# Designing a minibinder against a head-tail joining protein

An arginine stands on a strand of this head-tail joining protein, between a protruding loop and a hydrophobic surface where helix meets sheet. A 91-residue minibinder lays two helices across this site. All structures and effects described here come from computer prediction, and no binding has been measured.

Target sequence: MSGAQIAAEVNAALAEASIATGDGVLTVTLLQPAVQPMSPWDSPAGAPIEHEVNAVISDYPLSMIDDTLIRQGDKRIMVSATGPAPKVNWRVISGGVNYAILRVREIGPGGVALYYELQARV

Starting binder: SELAKEIVEDLLERLRELVKEMKEMSKEGGEYGPDPVTALIMFEVPFRIAKKYAKDNPELLKEAEKLQKEYLKYLPKYIRAKRRAARRRNQ

Backbone model:
């Protein structure tokens, strides 16, 4: 039993839930920014890297919204761990909307990501 | 296995936090925004995986089932109806 097998099971469960509900699970794009050059006279960085993953995008409960940590309009996104580990400064693109990733929480025992939970903002 | 136990424990830790959140929301009449069915998936998938990997550990399975009953207790009624309909289609 490996972490990759279990992450694949979580991803399969997401896809299965999408079929059952008729919606709710989306294929989203994780936009990985290009690596910055080490110096200003180097060639410009390449294009951002796009990764398609299964995700669920939800709002935060209204009781959790404040003006410091969680703002109105912030999304809580459950992302399959079958792709790269998302990071702060990456983007999530869904339905033409581009969200900045503000916080990433890895769910799973150390070194074994089952899925990620993101806080994201337009 | 030891990995299975750690997986279940980590999922239950997150699920306890989410169920506490739902309990607070149920007291205040809150909602998960315009598509509450997506919030359902964020609970149902981790519960399914946790129970699968707890099947050979009766104590962990009992904890997962107890937490799932608590989750269902606080689940808003309109979401419960959608959950029952979805489960019937998948049987």
């Amino acid at each position: 039993m490996s972490g990759a097998q279990i992450a694949a099971e979580v991803n399969a469960a997401l896809a299965e839930a999408s079929i059952a509900t008729g919606d709710g699970v989306l294929t989203v794009t994780l936009l990985q920014p290009a690596v910055q050059p080490m110096s200003p006279w180097d060639s410009p960085a390449g294009a951002p890297i796009e990764h398609e993953v299964n995700a669920v995008i939800s709002d935060y409960p209204l009781s959790m919204i404040d003006d410091t940590l969680i703002r109105q309009g912030d999304k809580r996104i459950m992302v399959s761990a079958t792709g790269p580990a998302p990071k702060v400064n990456w983007r999530v693109i869904s339905g033409g909307v581009n969200y900045a990733i503000l916080r990433v929480r890895e769910i799973g025992p150390g070194g074994v990501a089952l899925y990620y939970e993101l806080q994201a903002r337009v | 296995s030891e990995l299975a136990k750690e997986i279940v424990e980590d999922l239950l830790e997150r699920l306890r936090e989410l169920v506490k959140e739902m309990k607070e929301m149920s007291k205040e009449g809150g909602e998960y925004g315009p598509d509450p069915v997506t919030a359902l998936i964020m609970f149902e998938v981790p519960f399914r995986i946790a129970k699968k990997y707890a099947k050979d550990n009766p104590e962990l399975l009992k904890e997962a089932e107890k937490l799932q009953k608590e989750y269902l207790k606080y689940l808003p009624k309109y979401i419960r109806a959608k959950r029952r309909a979805a489960r019937r289609r998948n049987q």

That arginine is the target's R76. The binder's first helix passes it and the target's R105 and P109, while the second covers the hydrophobic surface around the target's V10, V56 and M78. Each trial alters the template, meaning the best binder so far, and is compared with it.

## Trial 1: R48I

R48I is predicted to improve binding and becomes the template. In the second helix, arginine forms a salt bridge with the target's E16, whereas isoleucine has no steady partner. An exposed salt bridge may be worth little, but the contacts do not explain the gain.

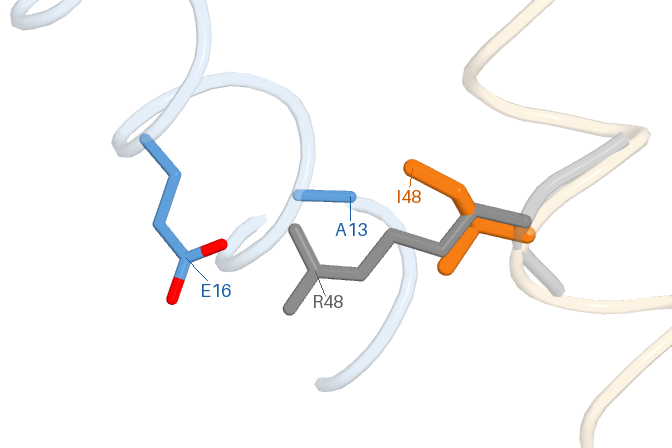
R48I beside A13 and E16, with the old side chain gray, the new one orange and target residues blue. The close-ups each come from a single predicted structure, whose polar contacts are dashed; the text counts only contacts that most of the models share.

## Trial 2: E21I

With E21I, predicted binding is much weaker. This first-helix glutamate touches the target's P61 and pairs with R76. Isoleucine rests against P61 and M64 but cannot balance the arginine's charge, and the added nonpolar contact apparently does not compensate.

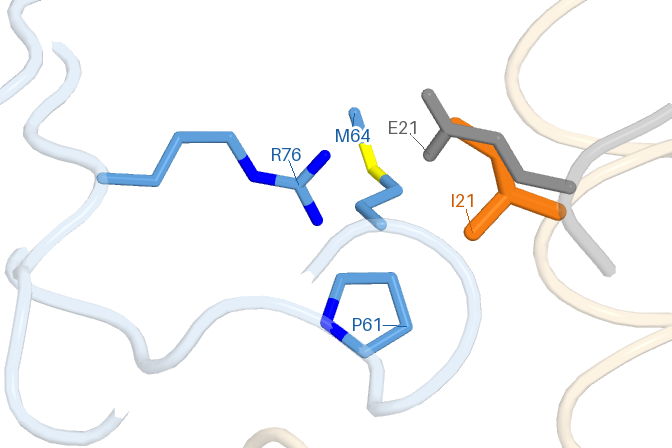
E21I with target residues P61, M64 and R76.

## Trial 3: Y32N/I49V/Y53L

Y32N/I49V/Y53L ranks far lower. In the binder's loop, N32 gains a hydrogen bond to the target's Q72. In the second helix, however, both smaller side chains lose the target's E9, and L53 also loses M1. Thinner coverage of the target's first helix may be the cost.

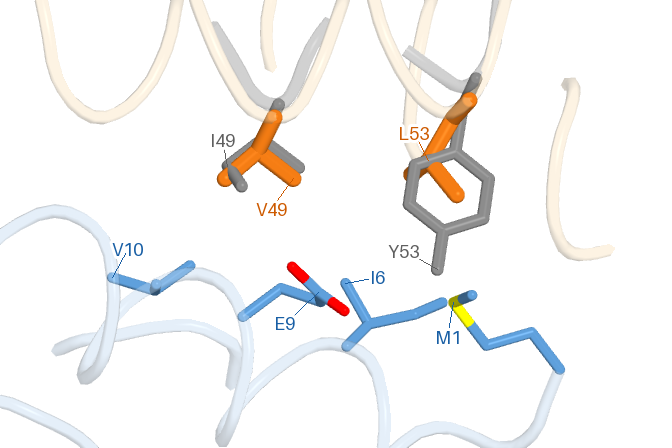
Y53L and I49V with target residues M1, I6, E9 and V10.

## Trial 4: R14L/P34A/I41V

R14L/P34A/I41V is predicted to impair binding. Leucine takes the binder's R14 charge away from the target's R76 and R105 and touches I107, but sacrifices a salt bridge with E117. A34 makes a backbone hydrogen bond to the target's D59, and the shorter V41 trades G24 and V25 for V56. These effects cannot be separated.

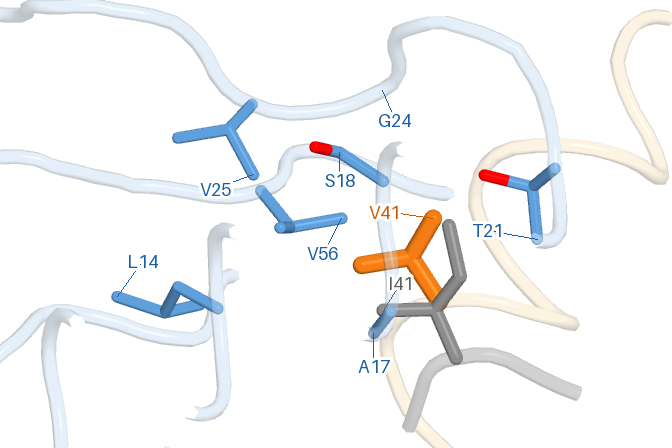
I41V with target residues including A17, T21, G24, V25 and V56.

## Trial 5: E21Q

Predicted binding is weaker with E21Q. Glutamine has nearly the shape of glutamate and still hydrogen bonds to the target's R76, but carries no charge. Its penalty is smaller than isoleucine's, suggesting that a hydrogen bond partly replaces the salt bridge.

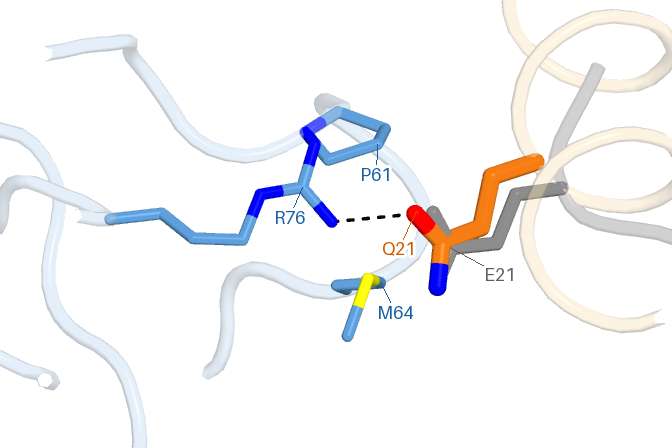
E21Q with target residues P61, M64 and R76.

## Trial 6: E6Q/L11M/I49E

E6Q/L11M/I49E ranks lower. Q6 and M11 retain their contacts with the target's P109 and L114. E49 puts a carboxylate against the target's nonpolar V10 and L114 and near its negative E9. Burial and repulsion make this change the likeliest cause.

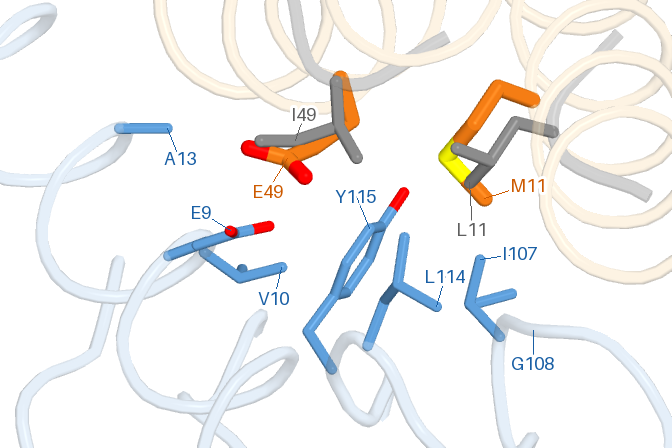
I49E and L11M with target residues including E9, V10 and L114.

## Trial 7: E6R/E17K/I41T

E6R/E17K/I41T is predicted to be strongly deleterious. The binder adopts a different pose, with T41 now against the target's M78 and Y115. Both charge reversals leave residues without steady partners, costing the contact with the target's P109 and the salt bridge to R105. Added positive charge probably suits this arginine-rich edge poorly.

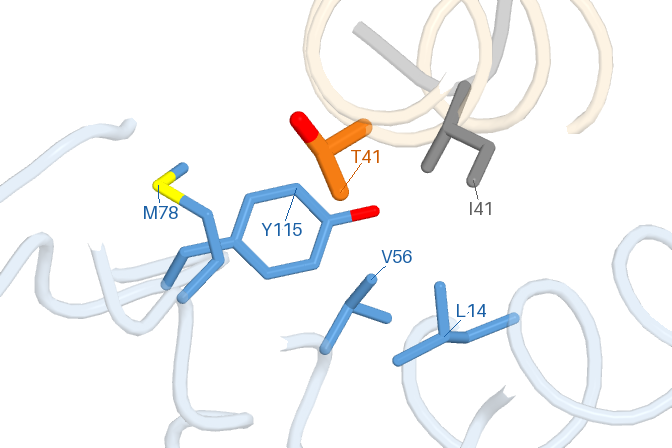
I41T with target residues L14, V56, M78 and Y115, the template laid onto the variant's pose.

## Trial 8: E21M/P46L/I49N

E21M/P46L/I49N ranks far lower. No reliable pose emerges, so only the old contacts can guide us. The changes remove the acid paired with the target's R76, the proline against Y115 and the hydrophobic side chain over V10. Any of these could matter.

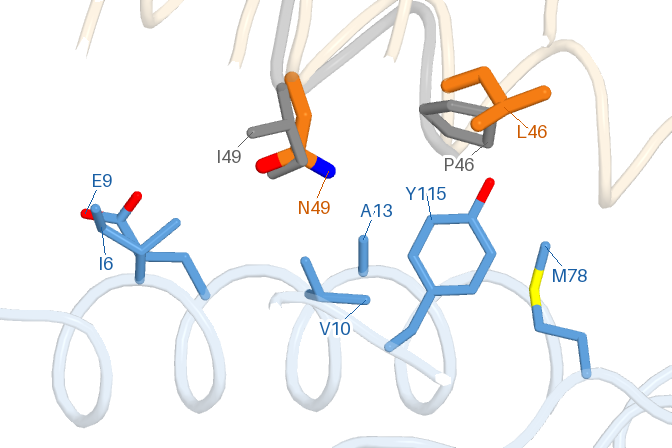
I49N and P46L near target residues V10, M78 and Y115, the variant laid onto the template's pose.

## Trial 9: V37H/V45T/I49Y

For V37H/V45T/I49Y, predicted binding is much weaker. H37 hydrogen bonds to the target's T21, and Y49 to the backbone of E9. Yet T45 brings a hydroxyl onto a hydrophobic patch, keeping the target's M78 but losing A13 and L14. The binder's K52 and Y53 also lose contacts with E9, perhaps displaced by the bulky Y49.

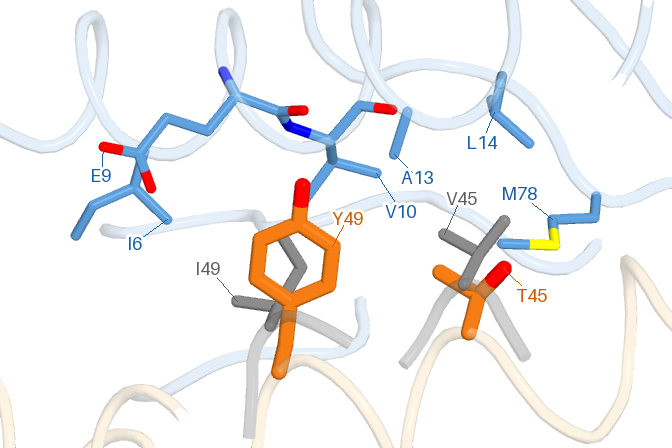
I49Y and V45T with target residues including E9, V10, A13, L14 and M78.

## Trial 10: E6D/E17A/I41V

E6D/E17A/I41V is predicted to be deleterious. D6 still touches the target's P109, but alanine abandons the salt bridge to R105. V41 reaches the target's V56 while losing A17, G24 and V25. Either loss could account for the result.

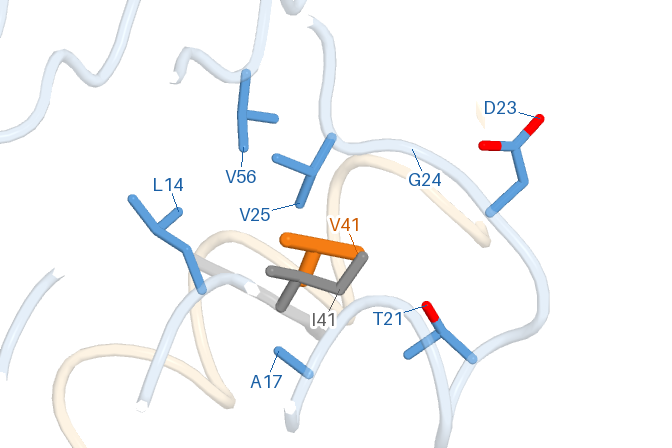
I41V with target residues including A17, T21, G24, V25 and V56.

## Trial 11: I41T

I41T alone is predicted to impair binding greatly. Isoleucine sits against the target's A17, T21, G24 and V25, where a helix runs into a loop. The smaller threonine touches L14 and V56 instead, with no hydrogen bond to the target, which may leave its hydroxyl unsatisfied.

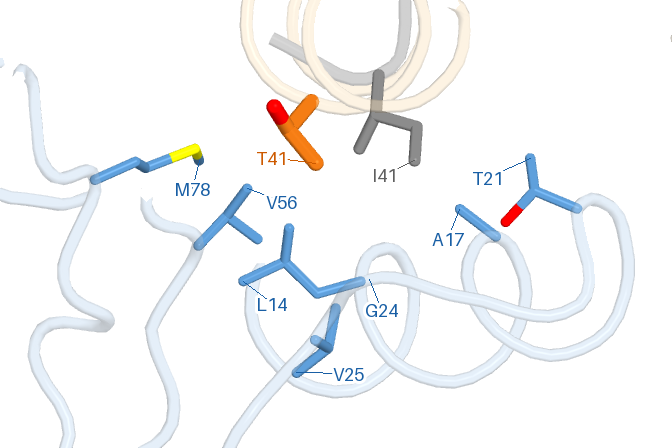
I41T with target residues including L14, A17, T21, V25 and V56.

## Trial 12: I41N

I41N also ranks far lower. Asparagine hydrogen bonds to the target's T21 and touches V56, but gives up A17, G24 and V25. In this template, a polar bond seems a poor exchange for isoleucine's packing.

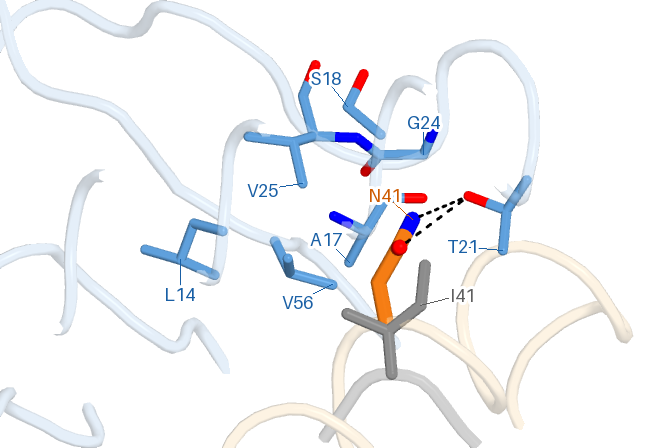
I41N with target residues including A17, T21, G24, V25 and V56.

## Trial 13: M25A/T38K/I49L

M25A/T38K/I49L is predicted to be neutral, and the template stays. A25 only grazes the target's P61, while K38 leaves V56 for I57 and S58 and forms a salt bridge with D23. L49 keeps the target's V10 under hydrophobic cover and adds A13 and Y115. Gains and losses may cancel.

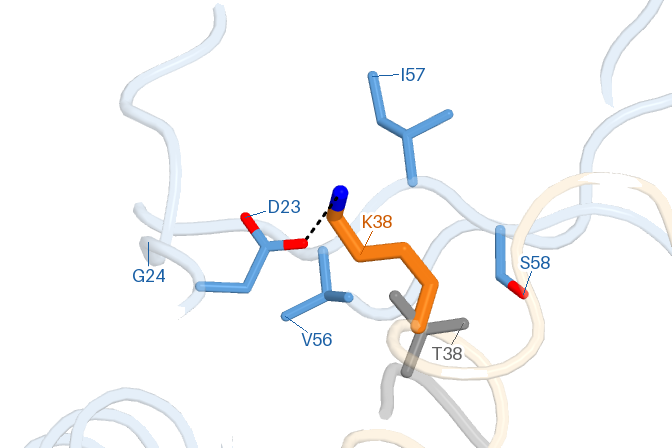
T38K with target residues D23, G24, V56, I57 and S58.

## Trial 14: D10V/I41T/A54G

Predicted binding is stronger with D10V/I41T/A54G, and all three changes enter the template. Valine exchanges aspartate's hydrogen bond to the backbone of the target's G108 for nonpolar contact with G108 and P109. Position 54 has no steady partner before or after.

T41 now hydrogen bonds to the target's T21, while the binder's L40, E44 and I48 settle against T21, A17 and A13. Since I41T alone ranks far lower, its effect may depend on its companions, or they may outweigh it. No single change can be credited.

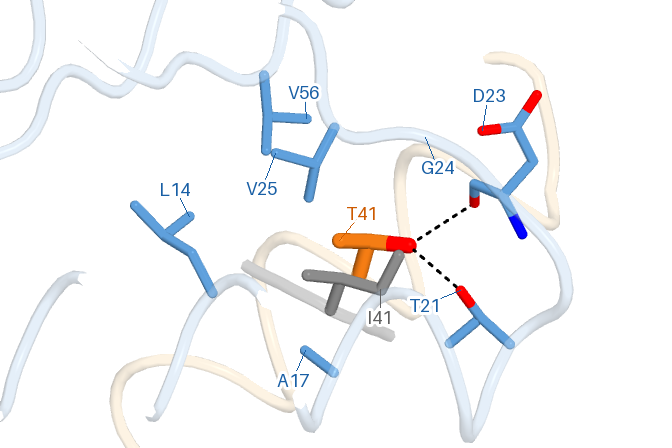
I41T with target residues including A17, T21, V25 and V56.

## Trial 15: P34Y/L40N/I48R

P34Y/L40N/I48R ranks far lower. Y34 hydrogen bonds to the target's R76, and R48 restores the salt bridge with E16. However, the proline's contacts with the target's Y60 and P61 disappear, as do L40's contact and T41's hydrogen bond with T21. The new polar bonds apparently cannot replace that fit.

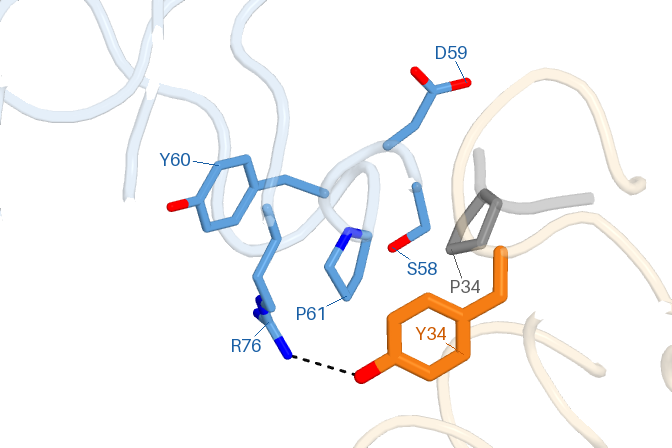
P34Y with target residues S58, D59, Y60, P61 and R76.

## Trial 16: L11V

L11V leaves predicted binding about the same and is not kept. The shorter side chain scarcely reaches the target's L114, while the binder's neighboring V10 gains I107. Close packing at position 11 appears dispensable here.

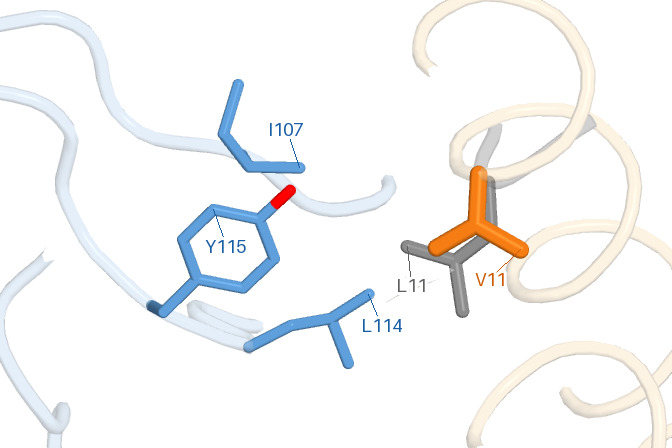
L11V with target residues I107, L114 and Y115.

## Trial 17: I7L/P34R/I49L

I7L/P34R/I49L is predicted to impair binding. Both leucines keep the partners of the isoleucines they replace: the target's P109 and L114 for position 7, and V10 and A13 for position 49. R34 loses the target's Y60 and P61 and merely brushes D59, which points to the proline's removal as a possible cause.

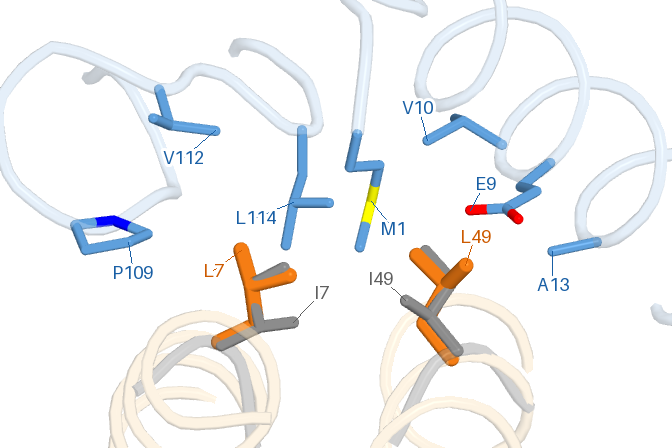
I49L and I7L with target residues including V10, A13, P109 and L114.

## Trial 18: E6K/V37K/Y53F

E6K/V37K/Y53F ranks level with the template and is not adopted. K6 still touches the target's P109, and K37 keeps D23 but loses T21. F53 covers the target's M1 and E9 without tyrosine's hydrogen bond, suggesting that the ring matters more than the hydroxyl.

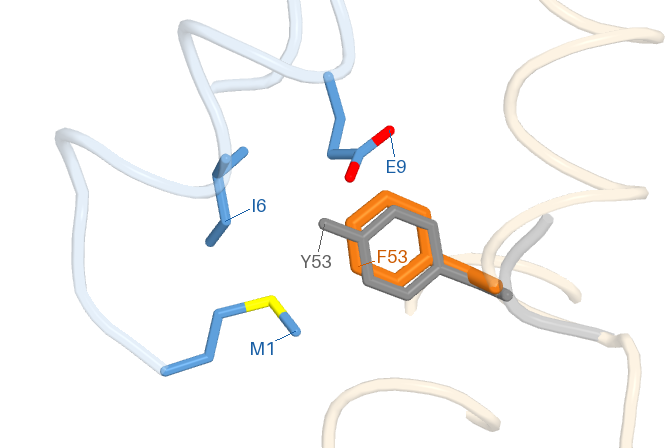
Y53F with target residues M1, I6 and E9.

## Trial 19: E6Q

E6Q is predicted to be neutral, so the template stands. Glutamine lies against the target's P109 as glutamate does. With no salt bridge to lose, this first-helix position seems indifferent to the charge.

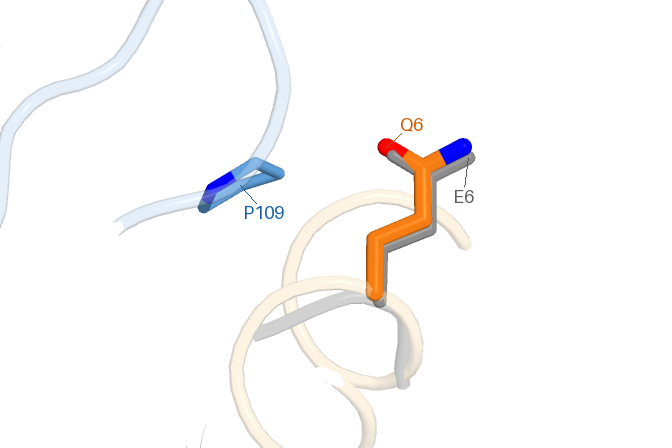
E6Q with target residue P109.

## The final design

The best design comes from trial 14 and carries D10V/I41T/R48I/A54G. It ranks far higher than the starting binder, and its interface is predicted with confidence.

Final binder: SELAKEIVEVLLERLRELVKEMKEMSKEGGEYGPDPVTALTMFEVPFIIAKKYGKDNPELLKEAEKLQKEYLKYLPKYIRAKRRAARRRNQ

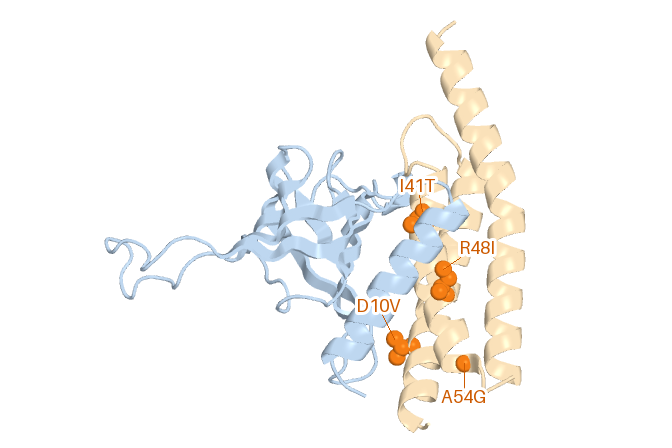
The final complex, with the target pale blue, the binder pale orange and side chains that differ from the start as orange spheres.

## What this target wants

The predictions favor acids facing the target's arginines. The clearest case is the binder's E21 opposite R76, where both glutamine and isoleucine rank lower. E17 opposite R105, and R14 opposite the target's E117, also look worth keeping, though they are only changed in combinations.

Along the second helix, the predictions favor hydrophobic cover: M42, V45 and P46 over the target's V56, M78 and Y115, isoleucine or perhaps leucine at 49, and an aromatic ring at 53. Isoleucine is preferred to arginine at 48. Position 41 favors isoleucine over small polar residues, with threonine ranking higher only alongside D10V/A54G. Elsewhere, the best design sets P34 against the target's Y60 and P61, and V10 against G108 and P109. Positions 6 and 11 tolerate modest changes.

The predictions argue against stripping acids from the arginine-rich edge, placing polar groups at 45 or 49, and replacing the loop's P34, although the last two lessons rest on combined changes. A new hydrogen bond or salt bridge seldom improves predicted binding here when it costs nonpolar packing.